Side-chain swaps in a minibinder against an archaeal PAS domain-containing protein

The target is a PAS domain-containing protein from Archaea.

Target sequence: MEYKKLKETELFSFFHFTETGRRYGLGGLTEIHLKPGGFQEFIDITLKVDRSDGVHEGVLYLDRDWIGSAMTVNPFGKDLAKSFVEAVTHPADKEKASKVVSTIWGLTGIKDQVIRISENETTEEVPIQKLSDVYTGIEKCYSLNLDKSRILVENILDVGRNRLKIEISSVEEENQD

Starting minibinder: MSEEDREIIKNPDFIRDFKLLAKVYGREFEKEGKNDPEAAKKILTSFKFYLRPLFKMYRKKRR

Co-folded model of the target and the binder:
Amino acid sequence: MEYKKLKETELFSFFHFTETGRRYGLGGLTEIHLKPGGFQEFIDITLKVDRSDGVHEGVLYLDRDWIGSAMTVNPFGKDLAKSFVEAVTHPADKEKASKVVSTIWGLTGIKDQVIRISENETTEEVPIQKLSDVYTGIEKCYSLNLDKSRILVENILDVGRNRLKIEISSVEEENQD
Amino acid sequence: MSEEDREIIKNPDFIRDFKLLAKVYGREFEKEGKNDPEAAKKILTSFKFYLRPLFKMYRKKRR
Repeated sequence: MEYKKLKETELFSFFHFTETGRRYGLGGLTEIHLKPGGFQEFIDITLKVDRSDGVHEGVLYLDRDWIGSAMTVNPFGKDLAKSFVEAVTHPADKEKASKVVSTIWGLTGIKDQVIRISENETTEEVPIQKLSDVYTGIEKCYSLNLDKSRILVENILDVGRNRLKIEISSVEEENQD
Repeated sequence: MSEEDREIIKNPDFIRDFKLLAKVYGREFEKEGKNDPEAAKKILTSFKFYLRPLFKMYRKKRR
């Protein structure tokens, strides 16, 4: 996806994200830092963009205390995470990725159920308990490979800050074989 | 309400954050709460809960 098209999404129009910095990296990738129109100390987005304006990676960081728990959900965190995933994820995987991320906030503690994330011939199931365990801090991370994208959800337990990390990255063309 | 809180609500940055918070909660209320009284109660309780850290953040910045 092109970065200029990403700027036309709900992420920018509803949450008012703007660039706060750029850092040029090796290999022709630029790291772009984004902040929302408010609550800037709790929310961070970092993108990696190539010279052709292609978005290769997006990372969302959310302060866990601010986004709430299964008992006191903050819909701000849920709506923001959904908008981020829908904006950054490859179009072929957008609906699947959105379902996975939305399920994180909707967990009821049902341990043995799975979520079907594909409506095509290839059905993929995500154990609800695995997603719940990352959100509650029992598990460090969960990752899922989609057709063109990879999702990583990670519980970051840094001293002084507990954050939920949601990373969307492109599957490399050389890995298609 | 304290005199400090009265000054906080006049701060343009506070108003910006409050508006964004209210925008998100308003959308959630339209989606989940308008036809479900229990969901509406949870959404309003959550809104009040997250107003507290918003005010706390600006009490530290008032210098």

All structures and effects on binding described here are computed predictions, and only experiments could confirm them.

Trial 1 makes the swaps D17Q and R27L in the binder's second helix, and predicted affinity decreases sharply. In the starting design, Asp17 rests against the target's Gly38 and Phe39, while Arg27 lies on target Phe14 and forms salt bridges with Glu10 and Asp79. Both swaps remove a charge. The variant cannot be placed reliably on the target, so its new contacts are unknown.

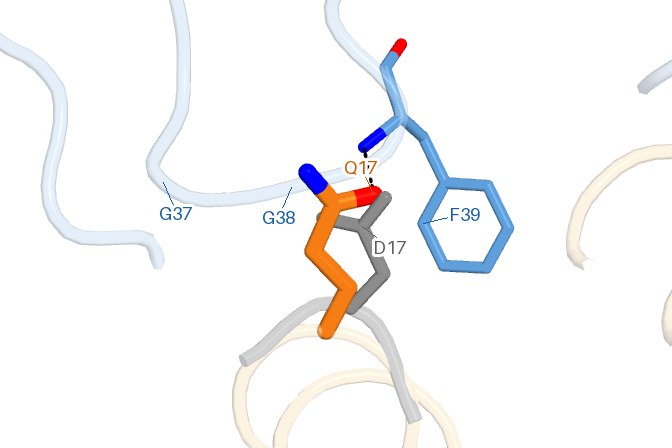
D17Q near target Gly37, Gly38 and Phe39, with the old side chain in gray, the new one in orange and target residues in blue. These views use one predicted model apiece and draw its polar contacts as dashes; the text goes by what most predictions agree on, which may be fewer bonds.

Trial 2 pairs D17G with L20W, and predicted affinity again falls far below that of the start. Binder Leu20 normally sits against target Gly38 and Phe76. Tryptophan may be too bulky there, while glycine removes the Asp17 side chain and tends to destabilize a helix. No dependable pose emerges to support either explanation.

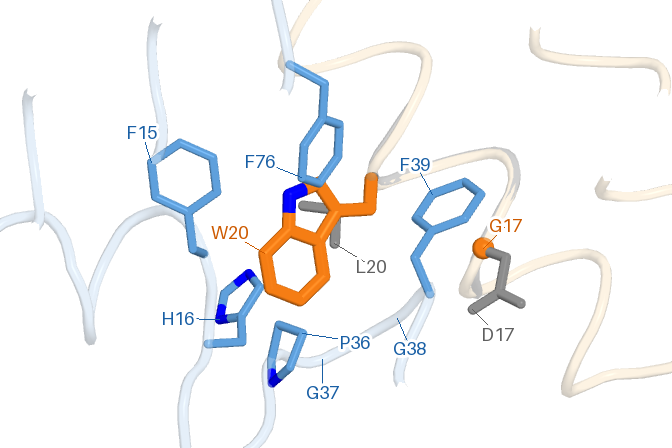
L20W and D17G laid onto the earlier pose, near target Phe15, Gly38, Phe39 and Phe76.

Trial 3 tests R27L alone, and predicted affinity decreases. Leucine cannot replace arginine's salt bridges to target Glu10 and Asp79, which this design seems to rely on, and the binder's placement becomes uncertain. The drop is smaller than in trial 1, suggesting that D17Q carries a cost of its own.

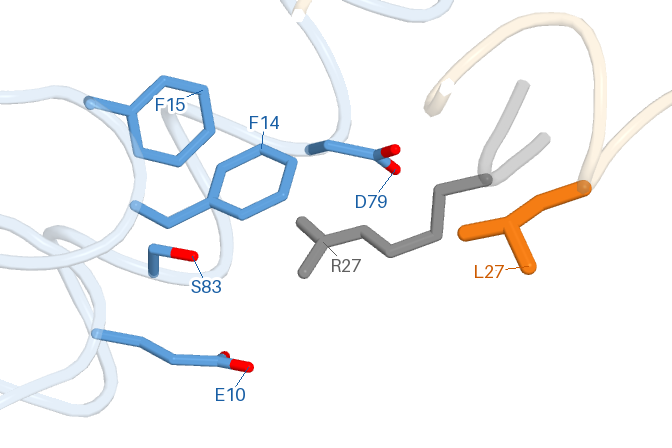
R27L beside target Glu10, Phe14 and Asp79.

Trial 4 combines K23V and Y50L, which decreases predicted affinity. Binder Lys23 hydrogen bonds to target His16 and the Phe14 backbone. Tyr50, on the binder's third helix, bonds to the target backbone at Trp66, Gly68 and Thr72. Valine and leucine side chains can make none of these bonds, a plausible reason why the variant finds no clear pose.

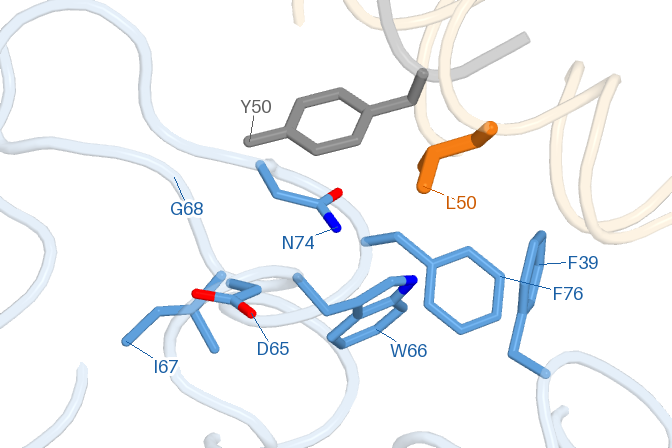
Y50L among target Trp66, Gly68, Asn74 and Phe76.

Trial 5 introduces E28L and M57Y, and predicted affinity increases. Binder Glu28 has a salt bridge with target Lys78 but also sits near the negative Asp79. Leucine gives up both the attraction and the repulsion while keeping contact with target Pro75. At binder position 57, methionine touches target Glu41, and tyrosine reaches Phe42 as well. Either charge relief or broader packing could explain the gain, which comes despite binder Tyr25 losing its hydrogen bond to target Asn74. Both swaps carry forward.

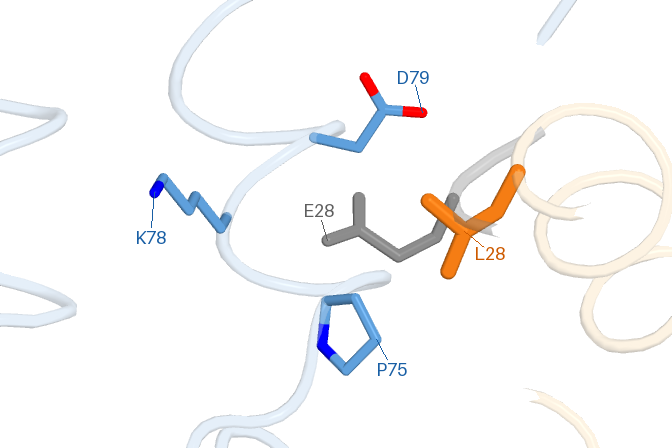
E28L next to target Pro75, Lys78 and Asp79.

Trial 6 adds F49E and Y57I to that design, leaving predicted affinity about the same. Binder Glu49 loses the contact phenylalanine makes with target Thr72. Ile57 keeps target Phe42 but leaves Glu41, which now forms a salt bridge with binder Lys61. The gains and losses may cancel, and the trial 5 design stays in place.

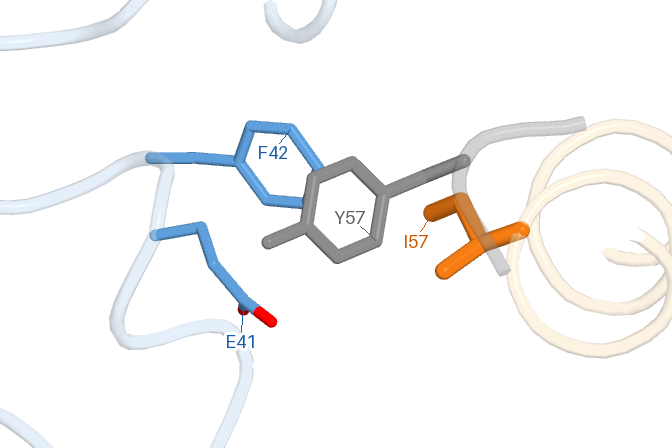
Y57I with target Glu41 and Phe42.

In trial 7, V24W, R27I and Y57I together decrease predicted affinity. Binder Val24 nestles among target Phe14, Phe15 and Phe76, where tryptophan may be hard to accommodate, and Ile27 cannot maintain arginine's salt bridges. Y57I has just appeared in a neutral pair, so the other swaps are likelier causes, though there is no trustworthy pose to check.

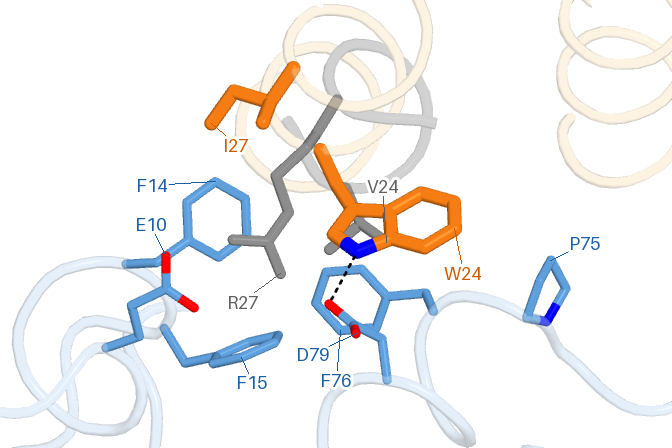
V24W and R27I near target Glu10, Phe14, Phe15, Phe76 and Asp79.

Trial 8 brings in L20I, K23L and F49D, with a large decrease in predicted affinity and no settled placement. In the best design so far, Leu20 touches target Phe15, Gly38, Phe39 and Phe76. Isoleucine branches closer to the backbone and may fit that space poorly. The binder also gives up Lys23's hydrogen bonding group and the Phe49 ring, so the cause cannot be narrowed to one swap.

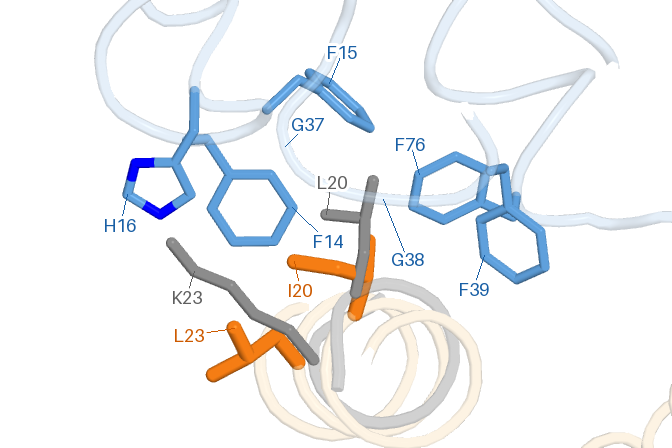
L20I and K23L facing target Phe14, Phe15, His16, Phe39 and Phe76.

Trial 9 makes D17M and Y57Q, and predicted affinity decreases steeply. Binder Asp17 hydrogen bonds to the backbone of target Phe39 in the best design so far, a job methionine is poorly equipped for. Gln57 removes the ring lying against target Glu41 and Phe42. The pose is unresolved, but every variant lacking Asp17 has now fared much worse.

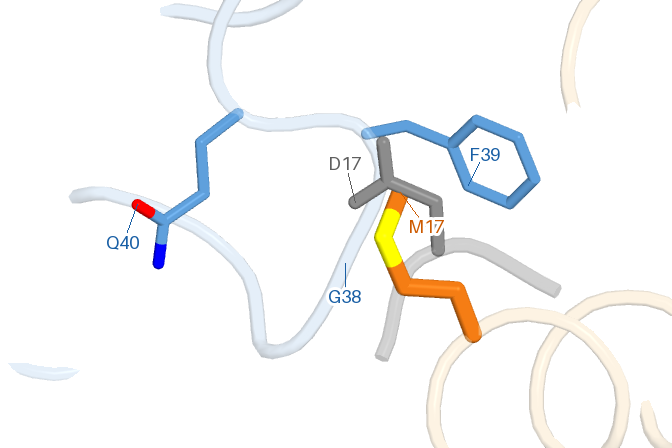
D17M alongside target Gly38, Phe39 and Gln40.

Trial 10 is the single swap R27K, and predicted affinity decreases greatly. Lysine keeps the positive charge, yet the binder no longer has a well-defined position. Arginine's longer reach and broad, flat guanidinium group probably let it span target Glu10 and Asp79 in a way that lysine's amine cannot.

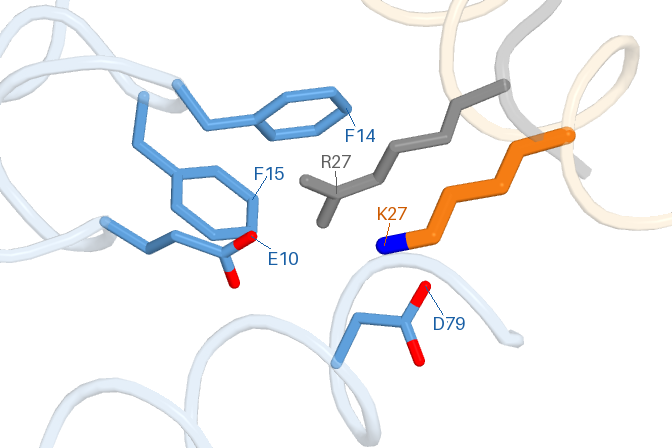
R27K with target Glu10, Phe14, Phe15 and Asp79.

Trial 11 applies R27L alone to the best design so far, and the decrease in predicted affinity is large. As in trial 3, the charge that pairs with target Glu10 and Asp79 is gone and no reliable pose forms. The binder's Leu28 and Tyr57 apparently do not compensate.

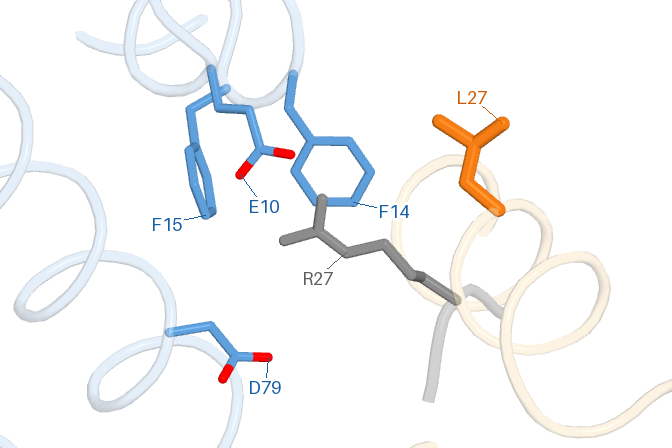
R27L near target Glu10, Phe14, Phe15 and Asp79.

With P53N in trial 12, predicted affinity increases. Binder Pro53 only grazes target Asp65, and asparagine makes no lasting contact with the target. Nearby, binder Tyr57 switches from leaning on target Glu41 to hydrogen bonding with it. Proline lacks the backbone NH that helices use, so the benefit may be indirect, through a more regular third helix. Asn53 is kept.

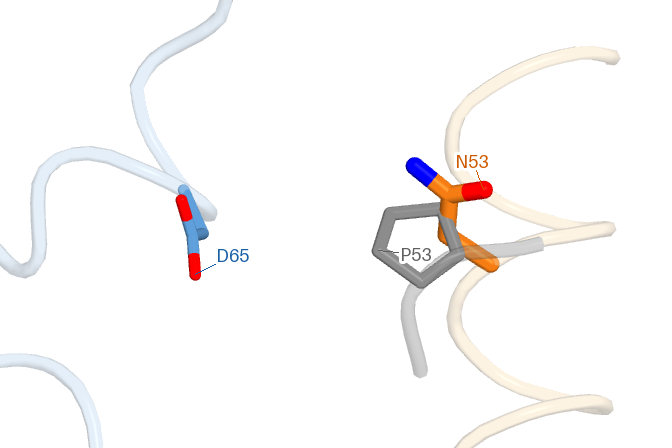
P53N and target Asp65.

Trial 13 tries L21A with K61Q, and predicted affinity decreases markedly. Binder Leu21 spans target Phe39 and Phe76, whereas alanine reaches only Phe39. Lys61 just brushes target Glu41, and glutamine has no steady partner. Thinner hydrophobic packing at position 21 is a reasonable explanation, though the lost charge could also contribute.

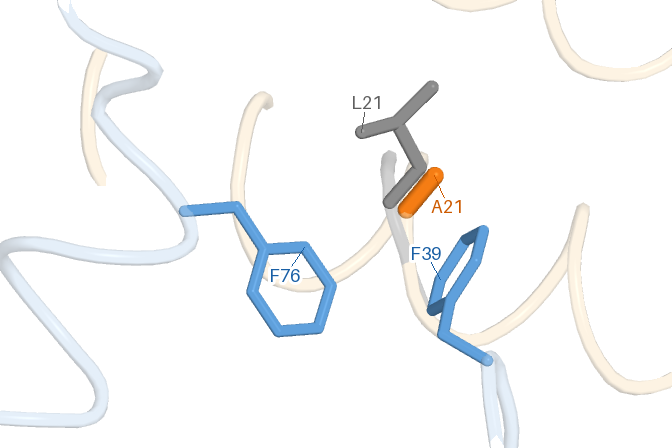
L21A beside target Phe39 and Phe76.

Trial 14 exchanges neighboring residues through V24Y and Y25V, and predicted affinity decreases. Binder Tyr24 gains hydrogen bonds to target Asp79 and the Pro75 backbone but loses Phe15, while Val25 no longer holds on to the target. The binder's Leu20, Leu21 and Arg27 also lose their respective contacts with target Phe15, Phe76 and Asp79. The larger ring at 24 may win its new bonds by pushing its neighbors out of place.

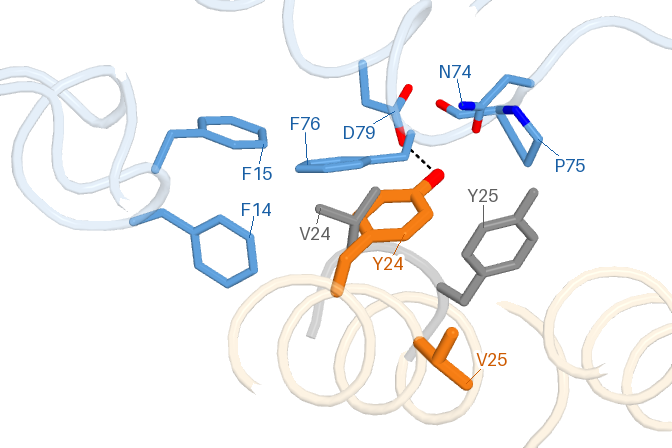
V24Y and Y25V among target Phe14, Phe15, Pro75, Phe76 and Asp79.

Trial 15 combines K31R with Y57I and increases predicted affinity. Binder Lys31 has no steady target contact at this stage, and arginine just reaches target Glu10 and Asp79. Ile57 stays on target Phe42 but gives up the hydrogen bond to Glu41, and binder Leu21 slips off target Phe76. These contacts do not readily explain the gain, although arginine near an acidic patch may help. Both swaps are retained.

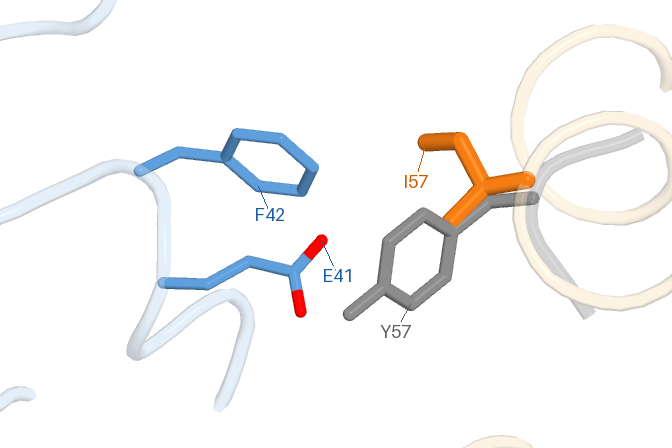
Y57I next to target Glu41 and Phe42.

Trial 16 makes V24L, R27M and K61L, and predicted affinity decreases heavily. In the best design so far, Arg27 pairs with target Glu10 and Asp79, and Lys61 with target Glu41. The swaps remove both positive charges and enlarge binder residue 24 amid the target's phenylalanines. Any of these might account for the lack of a credible pose.

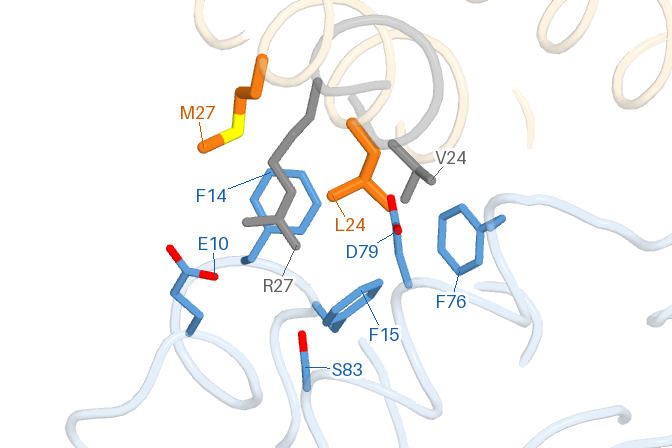
V24L and R27M near target Glu10, Phe14, Phe15, Phe76 and Asp79.

After Y25W and I57D in trial 17, predicted affinity is essentially unchanged. Binder Trp25 covers target Phe76 as well as Pro75, and binder Arg31 gains a salt bridge to target Asp79. However, Asp57 loses target Phe42 and puts a negative charge near Glu41. The effects may offset each other, and neither swap is kept.

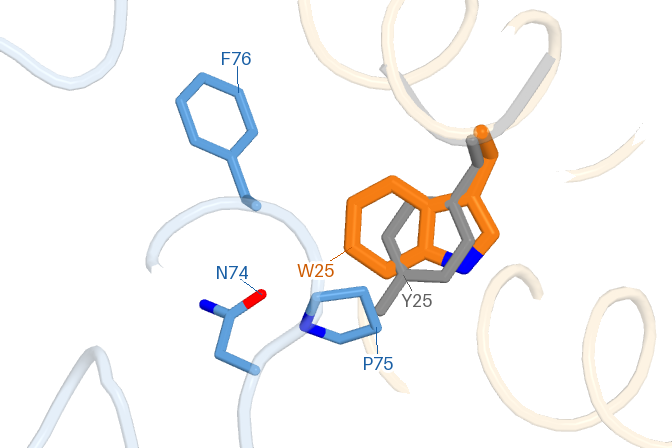
Y25W with target Asn74, Pro75 and Phe76.

Trial 18 joins R27L, F49L and Y50S, and predicted affinity increases. The binder shifts on the target. Its Leu27 keeps contact with target Phe14 without the old salt bridges, and residue 49 moves from target Thr72 to Pro75. Where Tyr50 bonds to the target backbone at Thr72 and Asn74, Ser50 bonds at Phe76. Binder Arg16 gains a hydrogen bond to target Gln40, while binder Leu21 and Lys23 part from target Phe39 and Phe14, respectively.

R27L alone has twice lowered predicted affinity, so its surroundings appear to matter. Smaller residues at 49 and 50 may allow a pose that no longer needs Arg27, perhaps helped by the Arg31 acquired earlier. All three swaps carry forward.

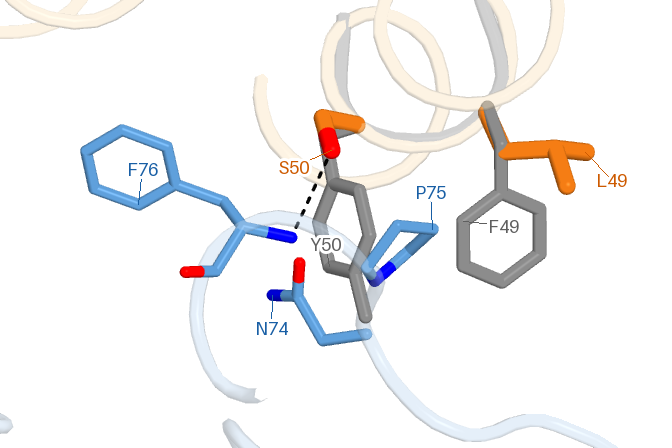
Y50S and F49L near target Asn74, Pro75 and Phe76, with the old binder laid onto the new pose.

Trial 19 introduces L20M, L21F and S50W, and predicted affinity decreases sharply. The pose moves again. Binder Met20 trades target His16 for Phe39, and Phe21 sits on target Phe39 instead of Phe76. Trp50 loses serine's bond to target Phe76 and spreads over Trp66 to Gly68, Val73 and Asn74. Binder Tyr25 also loses its bonds to the backbone of target Pro75 and Phe76. The added bulk seems to displace a better arrangement.

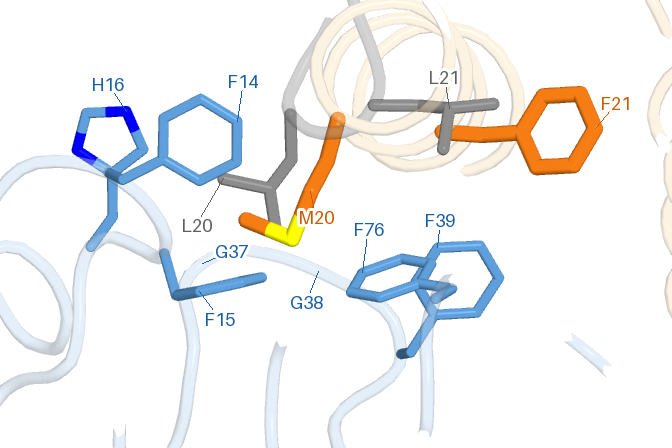
L20M and L21F among target Phe15, His16, Gly38, Phe39 and Phe76.

The best design overall comes from trial 18. It differs from the start by R27L, E28L, K31R, F49L, Y50S, P53N and M57I, and it has a confidently modelled interface and far higher predicted affinity.

Final sequence: MSEEDREIIKNPDFIRDFKLLAKVYGLLFEREGKNDPEAAKKILTSFKLSLRNLFKIYRKKRR

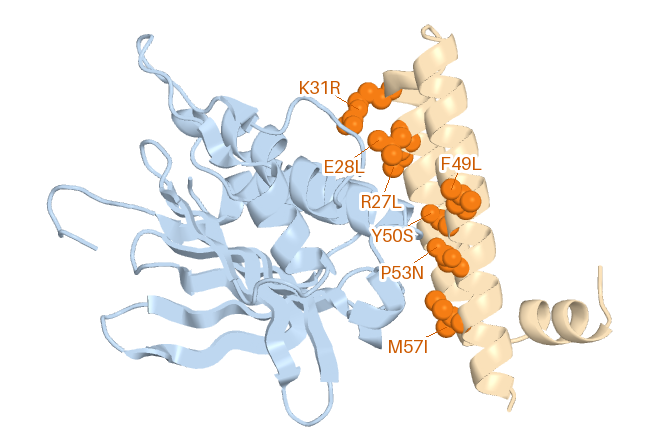
The whole final complex, with the target in pale blue, the binder in pale orange and side chains that differ from the start as orange spheres.

Against this target, the predictions favor moderately sized aliphatic residues at binder positions 20, 21 and 24, which together cover target Phe14, Phe15 and Phe76. Binder Leu27 and Leu28 extend that cover over Phe14. On the third helix, Leu49 meets target Pro75, Leu54 meets target Phe39, and Ile57 meets target Phe39, Phe42 and Trp66.

Around this core, they favor well-placed polar groups. Binder Asp17 bonds to the target's Phe39 backbone, Arg16 to its Gln40 and Lys23 to its His16, while binder Tyr25 and the small Ser50 engage the target backbone around Phe76. Positive side chains suit the acidic edges, with binder Arg31 at target Glu10 and binder Lys61 at target Glu41. Asparagine is preferred to proline at binder position 53.

The predictions disfavor variants that replace Asp17, alter Leu20 or Leu21, or enlarge Val24, although that evidence comes from combined swaps. They also disfavor replacing Arg27 on its own in the early designs. Leucine there appears in an improved design only alongside Arg31, smaller side chains at 49 and 50, and a shifted pose.